Changing a nanobody at its interface with a colicin-like immunity protein

The surface that this nanobody covered was mostly helical, with exposed hydrophobic side chains lying among charged ones, and it extended onto a loop and the C-terminal tail. It belonged to a bacterial self-protective colicin-like immunity protein from Planctomycetia, of which the sequence here may be one domain. All structures and binding effects below were predicted by computer, and none was measured.

Target sequence: MSQRLLKFAEDFLQRKTPVEDFVDAYADAWRTERDNNEILEDDPITSEKLSTFFCLVDLYKPDEDREDYEVDEAELRLRMQRVFDGELDEPNNR

Starting nanobody: QVQLVETGGGLVQPGGSLRLSCTASGFTFSINPMTWYRQAPGKQRELVAVILPSGIPINYTDSVRGRFTISRDNTKNMVYLQMNSLKPEDTAVYYCNVNAGPSWGQGTQVTVSS

A model of the two together, with the target as the first chain:
Amino acid sequence: MSQRLLKFAEDFLQRKTPVEDFVDAYADAWRTERDNNEILEDDPITSEKLSTFFCLVDLYKPDEDREDYEVDEAELRLRMQRVFDGELDEPNNR
Amino acid sequence: QVQLVETGGGLVQPGGSLRLSCTASGFTFSINPMTWYRQAPGKQRELVAVILPSGIPINYTDSVRGRFTISRDNTKNMVYLQMNSLKPEDTAVYYCNVNAGPSWGQGTQVTVSS
């Protein structure tokens, strides 16, 4: 299950999935795995990446009226790519 | 049932400090990201800070960056918000939440006034 979420995020980062088809679907799938205790089956590093992706997609807002803590597609992709590459080192500095 | 109890608010002068606490129960705390929100009179609730299950902060609203620090203690099911260099603009009711879930606590009032 968690490998499916990781692959889903990877496909998005490779631009195989439009942002509008990704963010809500990812958030829903993550909540489902959390609620079914499937997250507990992952190693800690993988679980942290998937939770970080969830927090980032939850901040996504495409409209011009987004708050300063919300992210557009470009910022979402940048931050997700860093997390995917193994960078869990700096809170919202990018 | 999810329960969230915020404490630590109060009246403080500009430049002062407060530490907010949130006690959480009714869910598996250690695997959930946690968020502090705030709501000033007449405004929508806004995100203040987000913390990952591991204790790594991932986001702060720009107006608090460098002044507020979110932290957690998974052994006590608690989330904290250390607020330094407080400004009148920080006046609000502060809430913790398990990532925008439907259950909210009563919040804790922070008032920054000279």
């Amino acid at each position: 299950m968690s490998q499916r979420l990781l692959k889903f995020a990877e496909d998005f980062l490779q631009r195989k999935t439009p942002v509008e088809d990704f963010v809500d679907a990812y958030a829903d799938a993550w909540r489902t795995e959390r609620d079914n205790n499937e997250i507990l089956e992952d190693d800690p590093i993988t679980s942290e990446k998937l939770s970080t992706f969830f927090c980032l997609v939850d901040l996504y807002k495409p409209d011009e009226d987004r708050e300063d803590y919300e992210v557009d597609e470009a910022e979402l992709r940048l931050r997700m790519q860093r997390v995917f590459d193994g960078e869990l080192d700096e809170p919202n500095n990018r | 049932q999810v329960q969230l109890v915020e404490t630590g608010g109060g009246l403080v002068q500009p430049g002062g400090s407060l530490r907010l606490s949130c006690t959480a129960s009714g869910f598996t705390f250690s695997i959930n990201p946690m968020t502090w929100y705030r709501q000033a009179p007449g405004k929508q609730r806004e995100l203040v800070a987000v913390i990952l299950p591991s204790g790594i902060p991932i986001n702060y609203t720009d107006s608090v960056r460098g002044r507020f620090t979110i932290s957690r203690d998974n052994t006590k099911n608690m989330v904290y918000l250390q607020m330094n260099s407080l400004k009148p603009e920080d006046t609000a009711v502060y809430y913790c939440n398990v990532n925008a879930g439907p259950s909210w606590g009563q919040g804790t009032q922070v008032t920054v006034s000279s």

Residues are numbered sequentially along each chain, without an antibody numbering scheme. Every change was made in the nanobody, and each mutant was built from the best design so far and compared with it.

The first mutant changed proline 33 to leucine in CDR1, where the proline rested against the target's Trp30 and Cys55. Carrying this change, the modelled complex appeared far less stable than the starting design. No reliable pose emerged, so any reason is tentative, but leucine may have been too bulky for a site that fitted proline's compact ring.

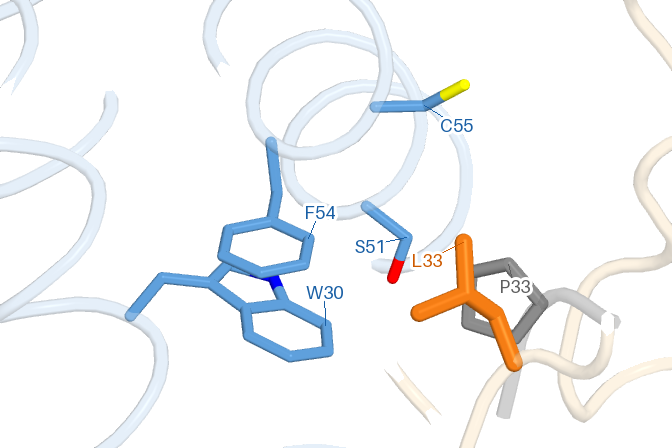
Proline 33 to leucine near the target's Trp30, Phe54 and Cys55, with the old side chain gray, the new one orange and target residues blue. The close-ups each come from a single predicted structure, whose polar contacts are dashed; the text counts only contacts that most of the models share.

In CDR2, proline 53 to lysine replaced a residue that lay against the target's Ser51. In this mutant, the predicted interaction was weakened. Its placement on the target was uncertain, though losing the ring could have loosened the loop.

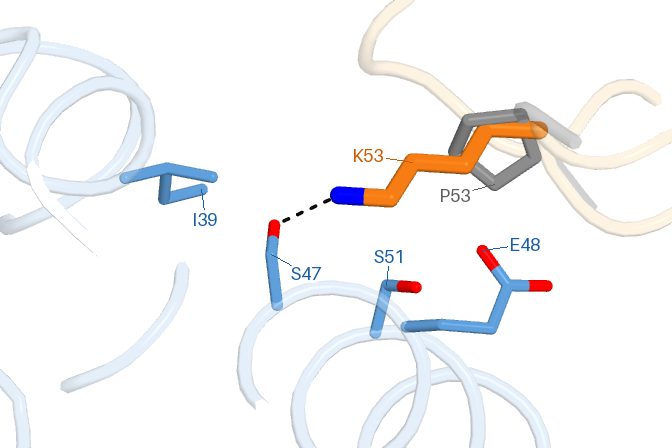
Proline 53 to lysine near the target's Glu48 and Ser51.

Isoleucine 58 to threonine altered a CDR2 residue whose side chain touched the target's Cys55 and whose backbone hydrogen-bonded to the target's Arg79. The predicted interaction suffered. The model gave no dependable pose, but a smaller, polar side chain plausibly covered this hydrophobic spot less well.

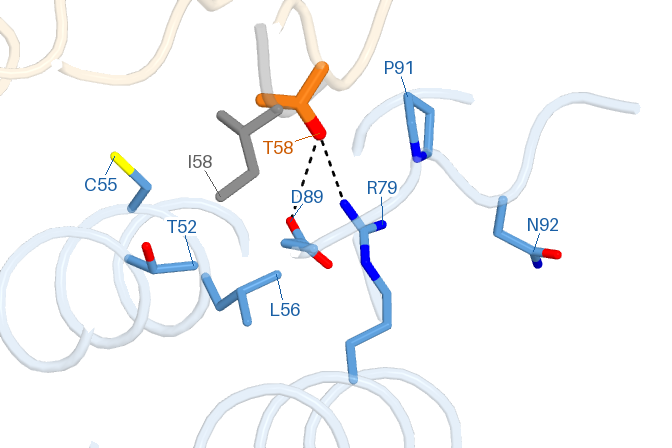
Isoleucine 58 to threonine near the target's Cys55, Leu56 and Arg79.

Isoleucine 58 to leucine tested the same site, by the target's Cys55 and Arg79, with an isomer. With this change, the modelled complex appeared more stable than the best design so far. Leucine kept both contacts, and the nanobody's Ser54 gained a backbone hydrogen bond to the target's Glu48. Moving the branch away from the backbone may have let the loop settle better. Leu58 was carried forward.

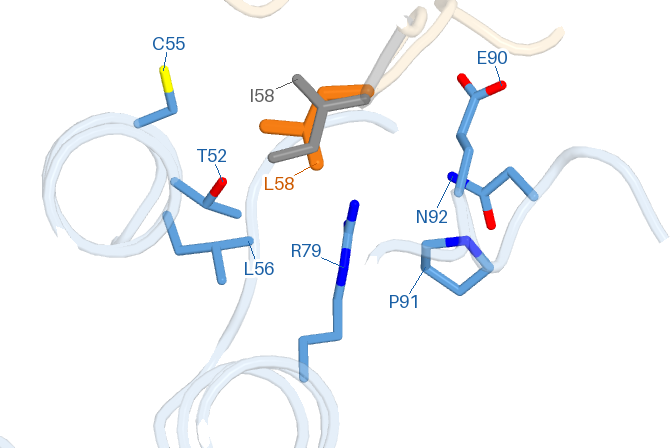
Isoleucine 58 to leucine near the target's Cys55, Leu56 and Arg79.

The next mutant combined leucine 52 to isoleucine with leucine 58 to tryptophan. In CDR2, Leu52 sat against the target's Glu48 and Thr52, while Leu58 met its Cys55 and Arg79. In this mutant, the computed interaction was weakened. Ile52 only grazed the target. Trp58 reached the target's Thr52, Cys55, Leu56 and Leu59 and hydrogen-bonded to the backbone of its Leu88, but lost the bond to Arg79. The large ring may have displaced the loop, although either change could have been responsible.

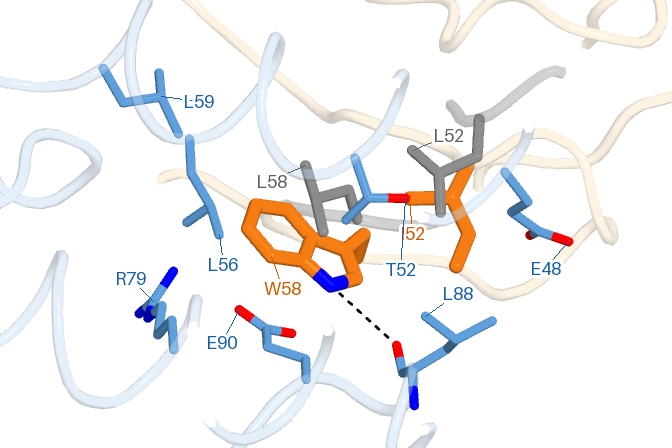
Leucine 52 to isoleucine and leucine 58 to tryptophan near the target's Glu48, Thr52, Arg79 and Leu88.

Leucine 52 to arginine put a positive charge where leucine had leaned on the target's Glu48 and Thr52. The predicted interaction benefited. Arginine preserved that packing, formed salt bridges with the target's Glu48 and Asp89, and hydrogen-bonded to the Asp89 backbone. It probably suited the site because its long stem could pack like leucine while its tip paired with the acids. Arg52 was kept.

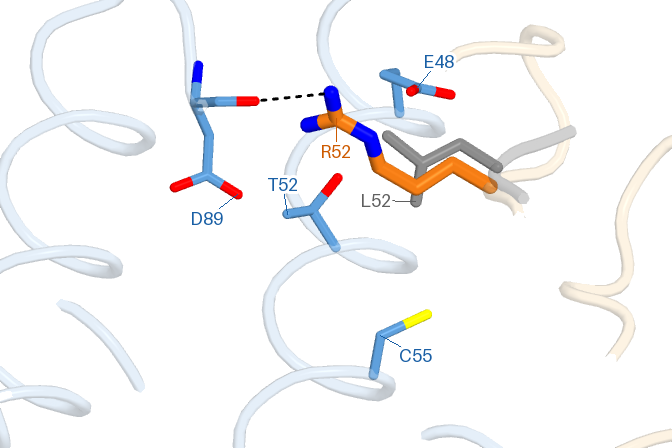
Leucine 52 to arginine near the target's Glu48, Thr52 and Asp89.

Isoleucine 56 to lysine was then paired with leucine 58 to threonine. Ile56, in CDR2, only brushed the target's Asp89, whereas Leu58 now packed against its Cys55 and Leu56. Carrying both changes, the modelled complex appeared much less stable than the best design so far. Lys56 made no salt bridge, Thr58 lost the target's Leu56, and the nanobody's Ser54 lost some contact with the target's Glu48. Threonine had already fared poorly alone, making it the likelier cause.

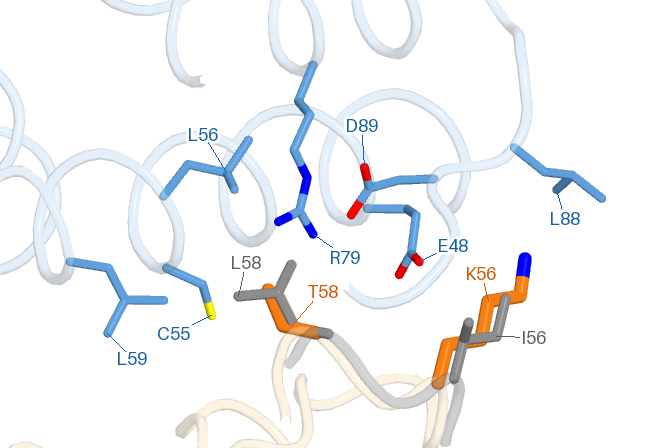
Isoleucine 56 to lysine and leucine 58 to threonine near the target's Glu48, Cys55, Leu56 and Asp89.

Leucine 58 to proline affected both the side chain on the target's Cys55 and Leu56 and the backbone bonded to its Arg79. In this mutant, the predicted interaction was greatly weakened. No trustworthy pose was found. Proline restricts the backbone and lacks an amide hydrogen, so it may have distorted this stretch of the nanobody.

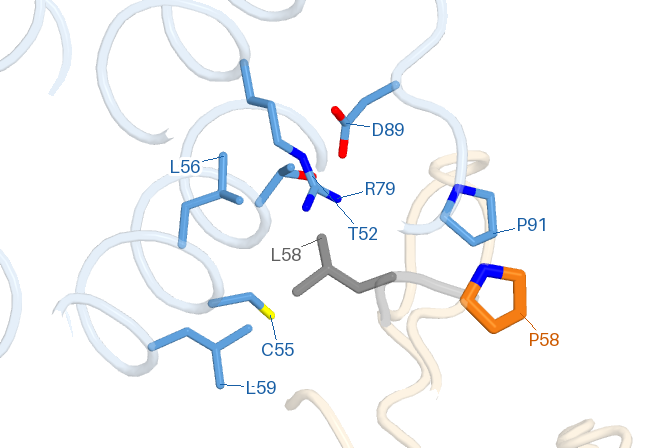
Leucine 58 to proline, laid onto the earlier design's pose, near the target's Cys55, Leu56 and Arg79.

Serine 54 to asparagine came together with leucine 58 to isoleucine. Ser54 hydrogen-bonded to the target's Glu48, and Leu58 contacted its Cys55, Leu56 and Arg79. The computed interaction suffered. Both new residues kept those contacts, but the nanobody's Arg52 lost its salt bridge to the target's Asp89. The result agreed with the earlier preference for leucine, though asparagine could have contributed.

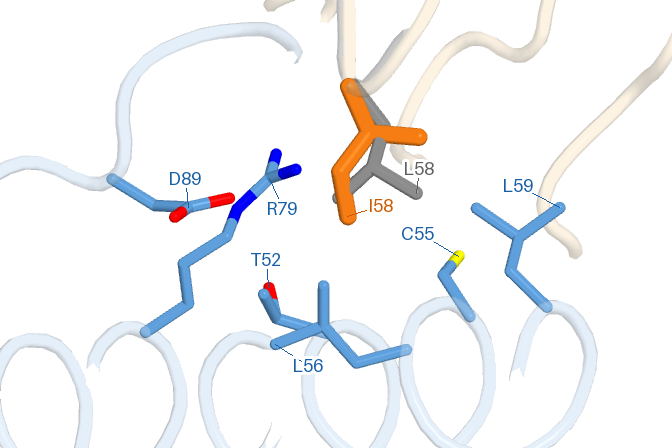
Leucine 58 to isoleucine near the target's Cys55, Leu56, Arg79 and Asp89.

Another mutant joined proline 57 to serine with leucine 58 to methionine. Pro57 scarcely reached the target's Pro91, while Leu58 covered its Cys55 and Leu56. With these changes, the modelled complex appeared far less stable than the best design so far. Without a reliable pose, contacts offered no explanation, although both replacements would have added flexibility.

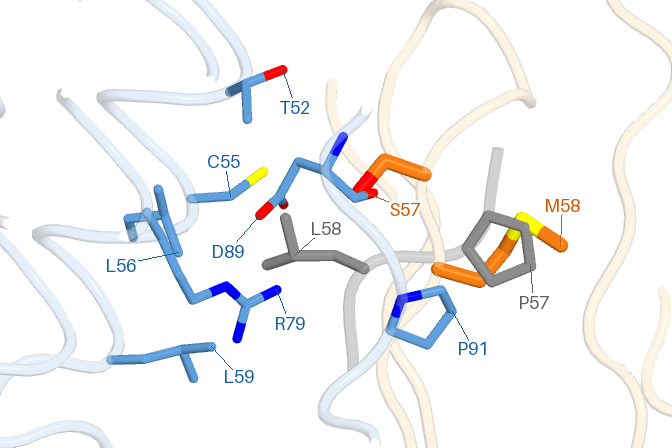
Proline 57 to serine and leucine 58 to methionine, laid onto the earlier design's pose, near the target's Cys55, Leu56 and Pro91.

Valine 50 to tyrosine was combined with arginine 52 to lysine. Val50, in CDR2, made only faint contact with the target's Cys55, and Arg52 bridged its Glu48 and Asp89. In this mutant, the predicted interaction was strengthened. Tyr50 lay across the target's Cys55, Asp58 and Leu59 and hydrogen-bonded to that aspartate. Lys52 gave up the target's Asp89 but kept the Glu48 salt bridge and added a hydrogen bond to its Thr52. Tyrosine seemed to fill unused space, though the two effects were not separated. Both changes were carried forward.

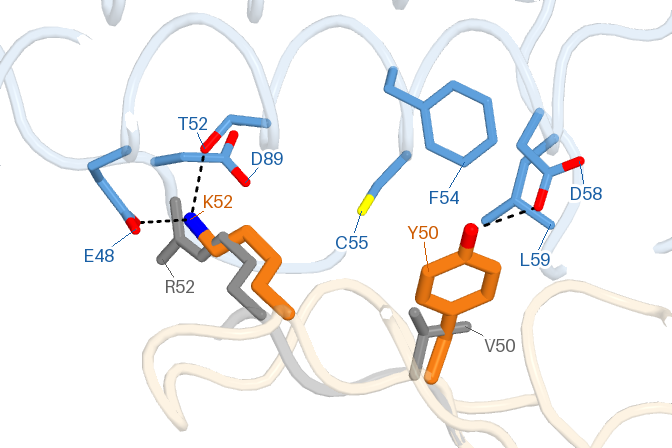
Valine 50 to tyrosine and arginine 52 to lysine near the target's Glu48, Thr52, Cys55, Asp58 and Leu59.

Asparagine 32 to tyrosine and proline 57 to phenylalanine introduced two aromatic rings. Asn32, in CDR1, hydrogen-bonded to the target's Arg34, and Pro57 lay just within reach of its Pro91. The predicted interaction suffered badly. The mutant could not be placed with confidence, so a lost hydrogen bond, crowding and an altered loop all remained possible causes.

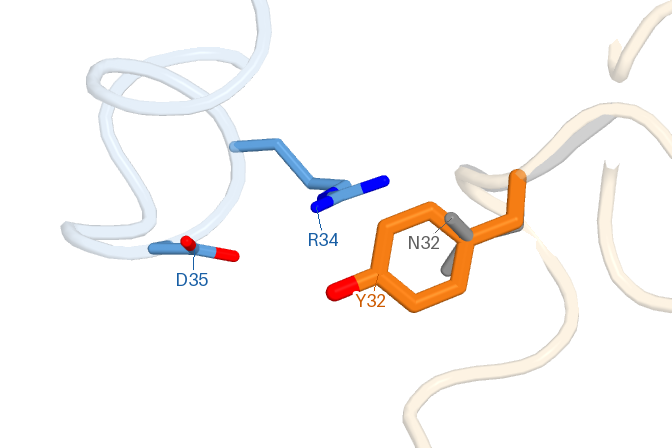
Asparagine 32 to tyrosine, laid onto the earlier design's pose, near the target's Arg34 and Asp35.

Lysine 52 to leucine restored the original residue in place of one that paired with the target's Glu48 and hydrogen-bonded to its Thr52. Carrying this change, the modelled complex appeared less stable than the best design so far. Leucine packed against the target's Glu48, Thr52 and Cys55 but could make neither polar bond, which suggested that packing alone served this acidic site less well.

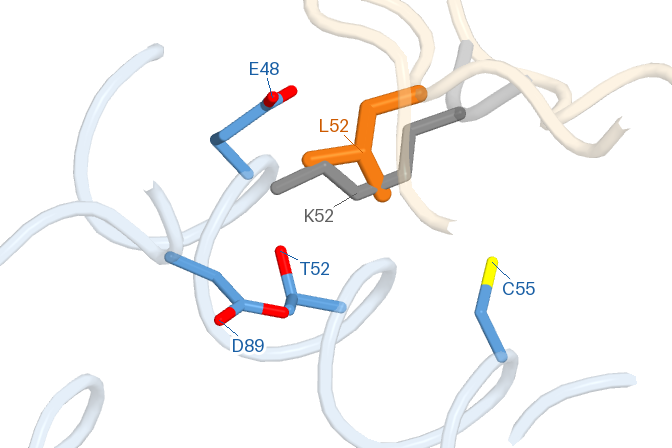
Lysine 52 to leucine near the target's Glu48, Thr52 and Cys55.

Tyrosine 50 to leucine removed the ring that spanned the target's Cys55, Asp58 and Leu59. In this mutant, the computed interaction was sharply weakened. Leucine reached only Cys55, and the nanobody's Lys52 lost its hydrogen bond to the target's Thr52. This single change supported the idea that tyrosine's reach and hydroxyl group mattered.

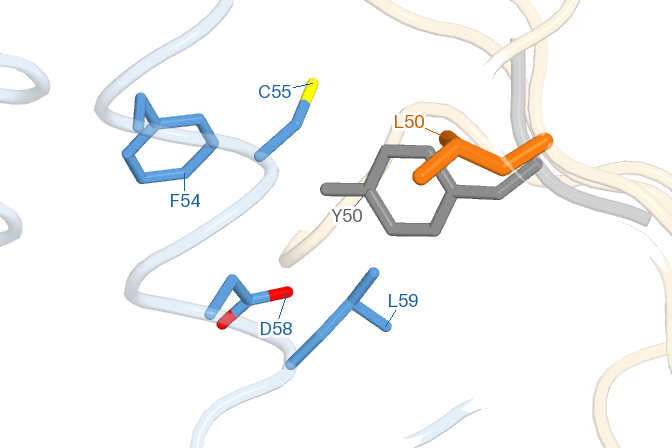
Tyrosine 50 to leucine near the target's Cys55, Asp58 and Leu59.

Proline 33 to methionine revisited CDR1, where the proline now rested on the target's Phe54 and Cys55. The predicted interaction suffered greatly. As with leucine here, no dependable pose resulted. Even a flexible hydrophobic chain apparently could not stand in for proline's small size or rigid backbone.

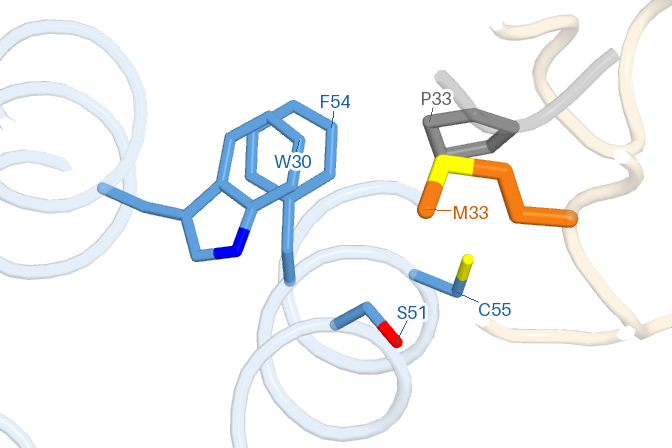
Proline 33 to methionine near the target's Trp30, Phe54 and Cys55.

Lysine 52 to histidine exchanged the partner of the target's Glu48 and Thr52 for a ring. With this change, the modelled complex appeared much less stable than the best design so far, and its pose was uncertain. Histidine is shorter and mostly uncharged at neutral pH, so it may have offered neither lysine's salt bridge nor leucine's packing.

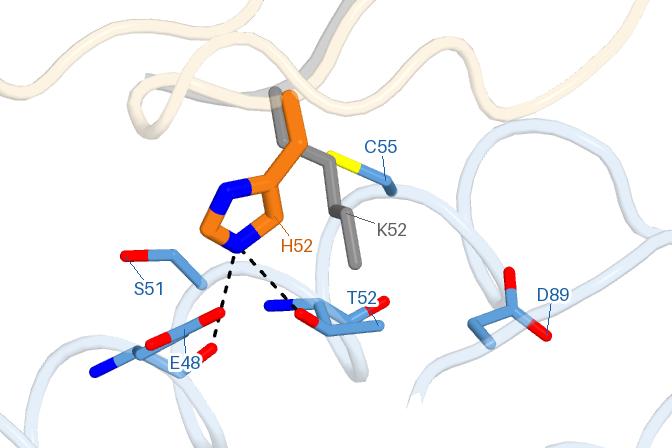
Lysine 52 to histidine near the target's Glu48, Thr52 and Asp89.

Tyrosine 50 to aspartate accompanied leucine 58 to phenylalanine. Both old residues touched the target's Cys55 and Leu59, with Tyr50 also bonded to its Asp58 and Leu58 to its Arg79. In this mutant, the predicted interaction was greatly weakened. Asp50 made almost no contact and may have been repelled by the target's Asp58. Phe58 kept the packing but, like tryptophan before it, lost the bond to Arg79. Either change could have done the harm.

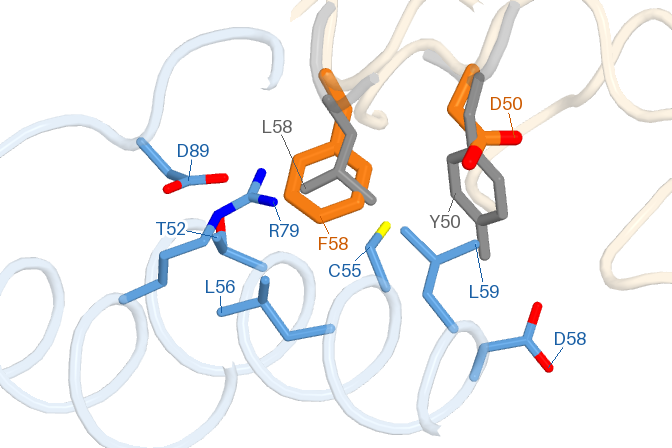
Tyrosine 50 to aspartate and leucine 58 to phenylalanine near the target's Cys55, Asp58, Leu59 and Arg79.

Isoleucine 56 to arginine was paired with asparagine 99 to proline. Ile56 now skimmed the target's Glu48, and Asn99, in CDR3, lay against its Phe54. The computed interaction benefited. Arg56 packed against the target's Leu88, while Pro99 touched the target only lightly. Elsewhere, the nanobody's Lys52 gained a salt bridge to the target's Asp89, and its Pro33 regained the target's Trp30. Proline may have stiffened CDR3, or arginine may have repositioned CDR2, but neither was tested alone. Both were kept.

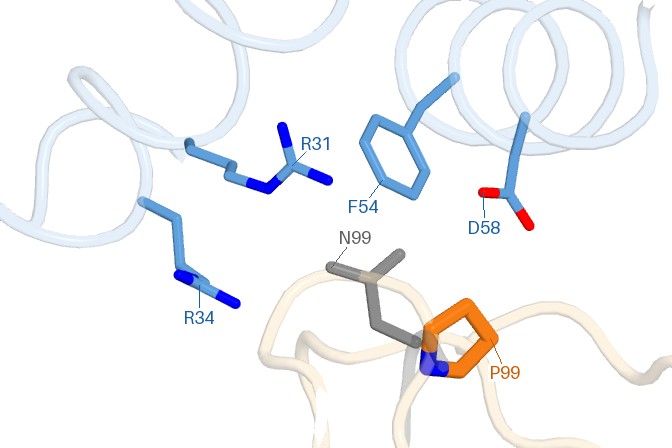
Asparagine 99 to proline near the target's Arg31, Phe54 and Asp58.

That mutant was the best design overall. It carried Tyr50, Lys52, Arg56, Leu58 and Pro99, had a confidently modelled interface, and was predicted to bind far better than the starting nanobody.

Final nanobody: QVQLVETGGGLVQPGGSLRLSCTASGFTFSINPMTWYRQAPGKQRELVAYIKPSGRPLNYTDSVRGRFTISRDNTKNMVYLQMNSLKPEDTAVYYCNVPAGPSWGQGTQVTVSS

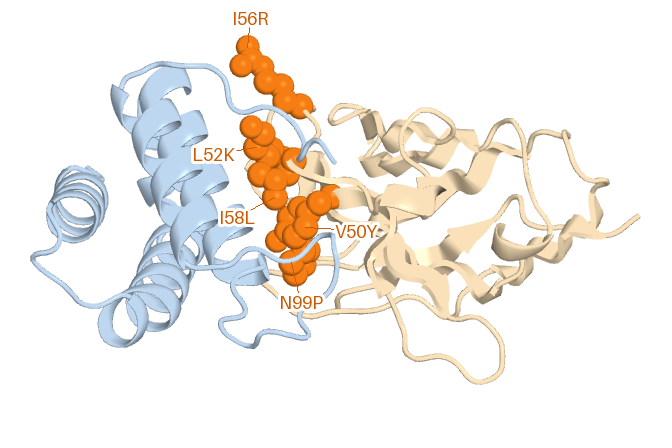
The whole final complex, with the target pale blue, the nanobody pale orange and the side chains that differ from the start as orange spheres.

The predictions favored a binder that gathered closely fitting side chains around the target's Cys55: proline at nanobody position 33, tyrosine at 50 to reach the target's Asp58 and Leu59, and leucine at 58 with its backbone bonded to the target's Arg79. Position 52 did best with a long, positive side chain facing the target's Glu48 and Asp89, while Arg56 and Pro99 were supported only as a pair. The nanobody's Asn59, Tyr60, Thr61, Asp62 and Arg65 held the target's loop and tail around Asp68, Tyr69 and Asn92, but were never varied.

The predictions argued against replacing the nanobody's Pro33 or Pro53, shortening Tyr50, and putting leucine or histidine at 52 or threonine or proline at 58. Aromatic rings at 58 and replacements of Asn32 or Pro57 also fared poorly, although only in combination with other changes.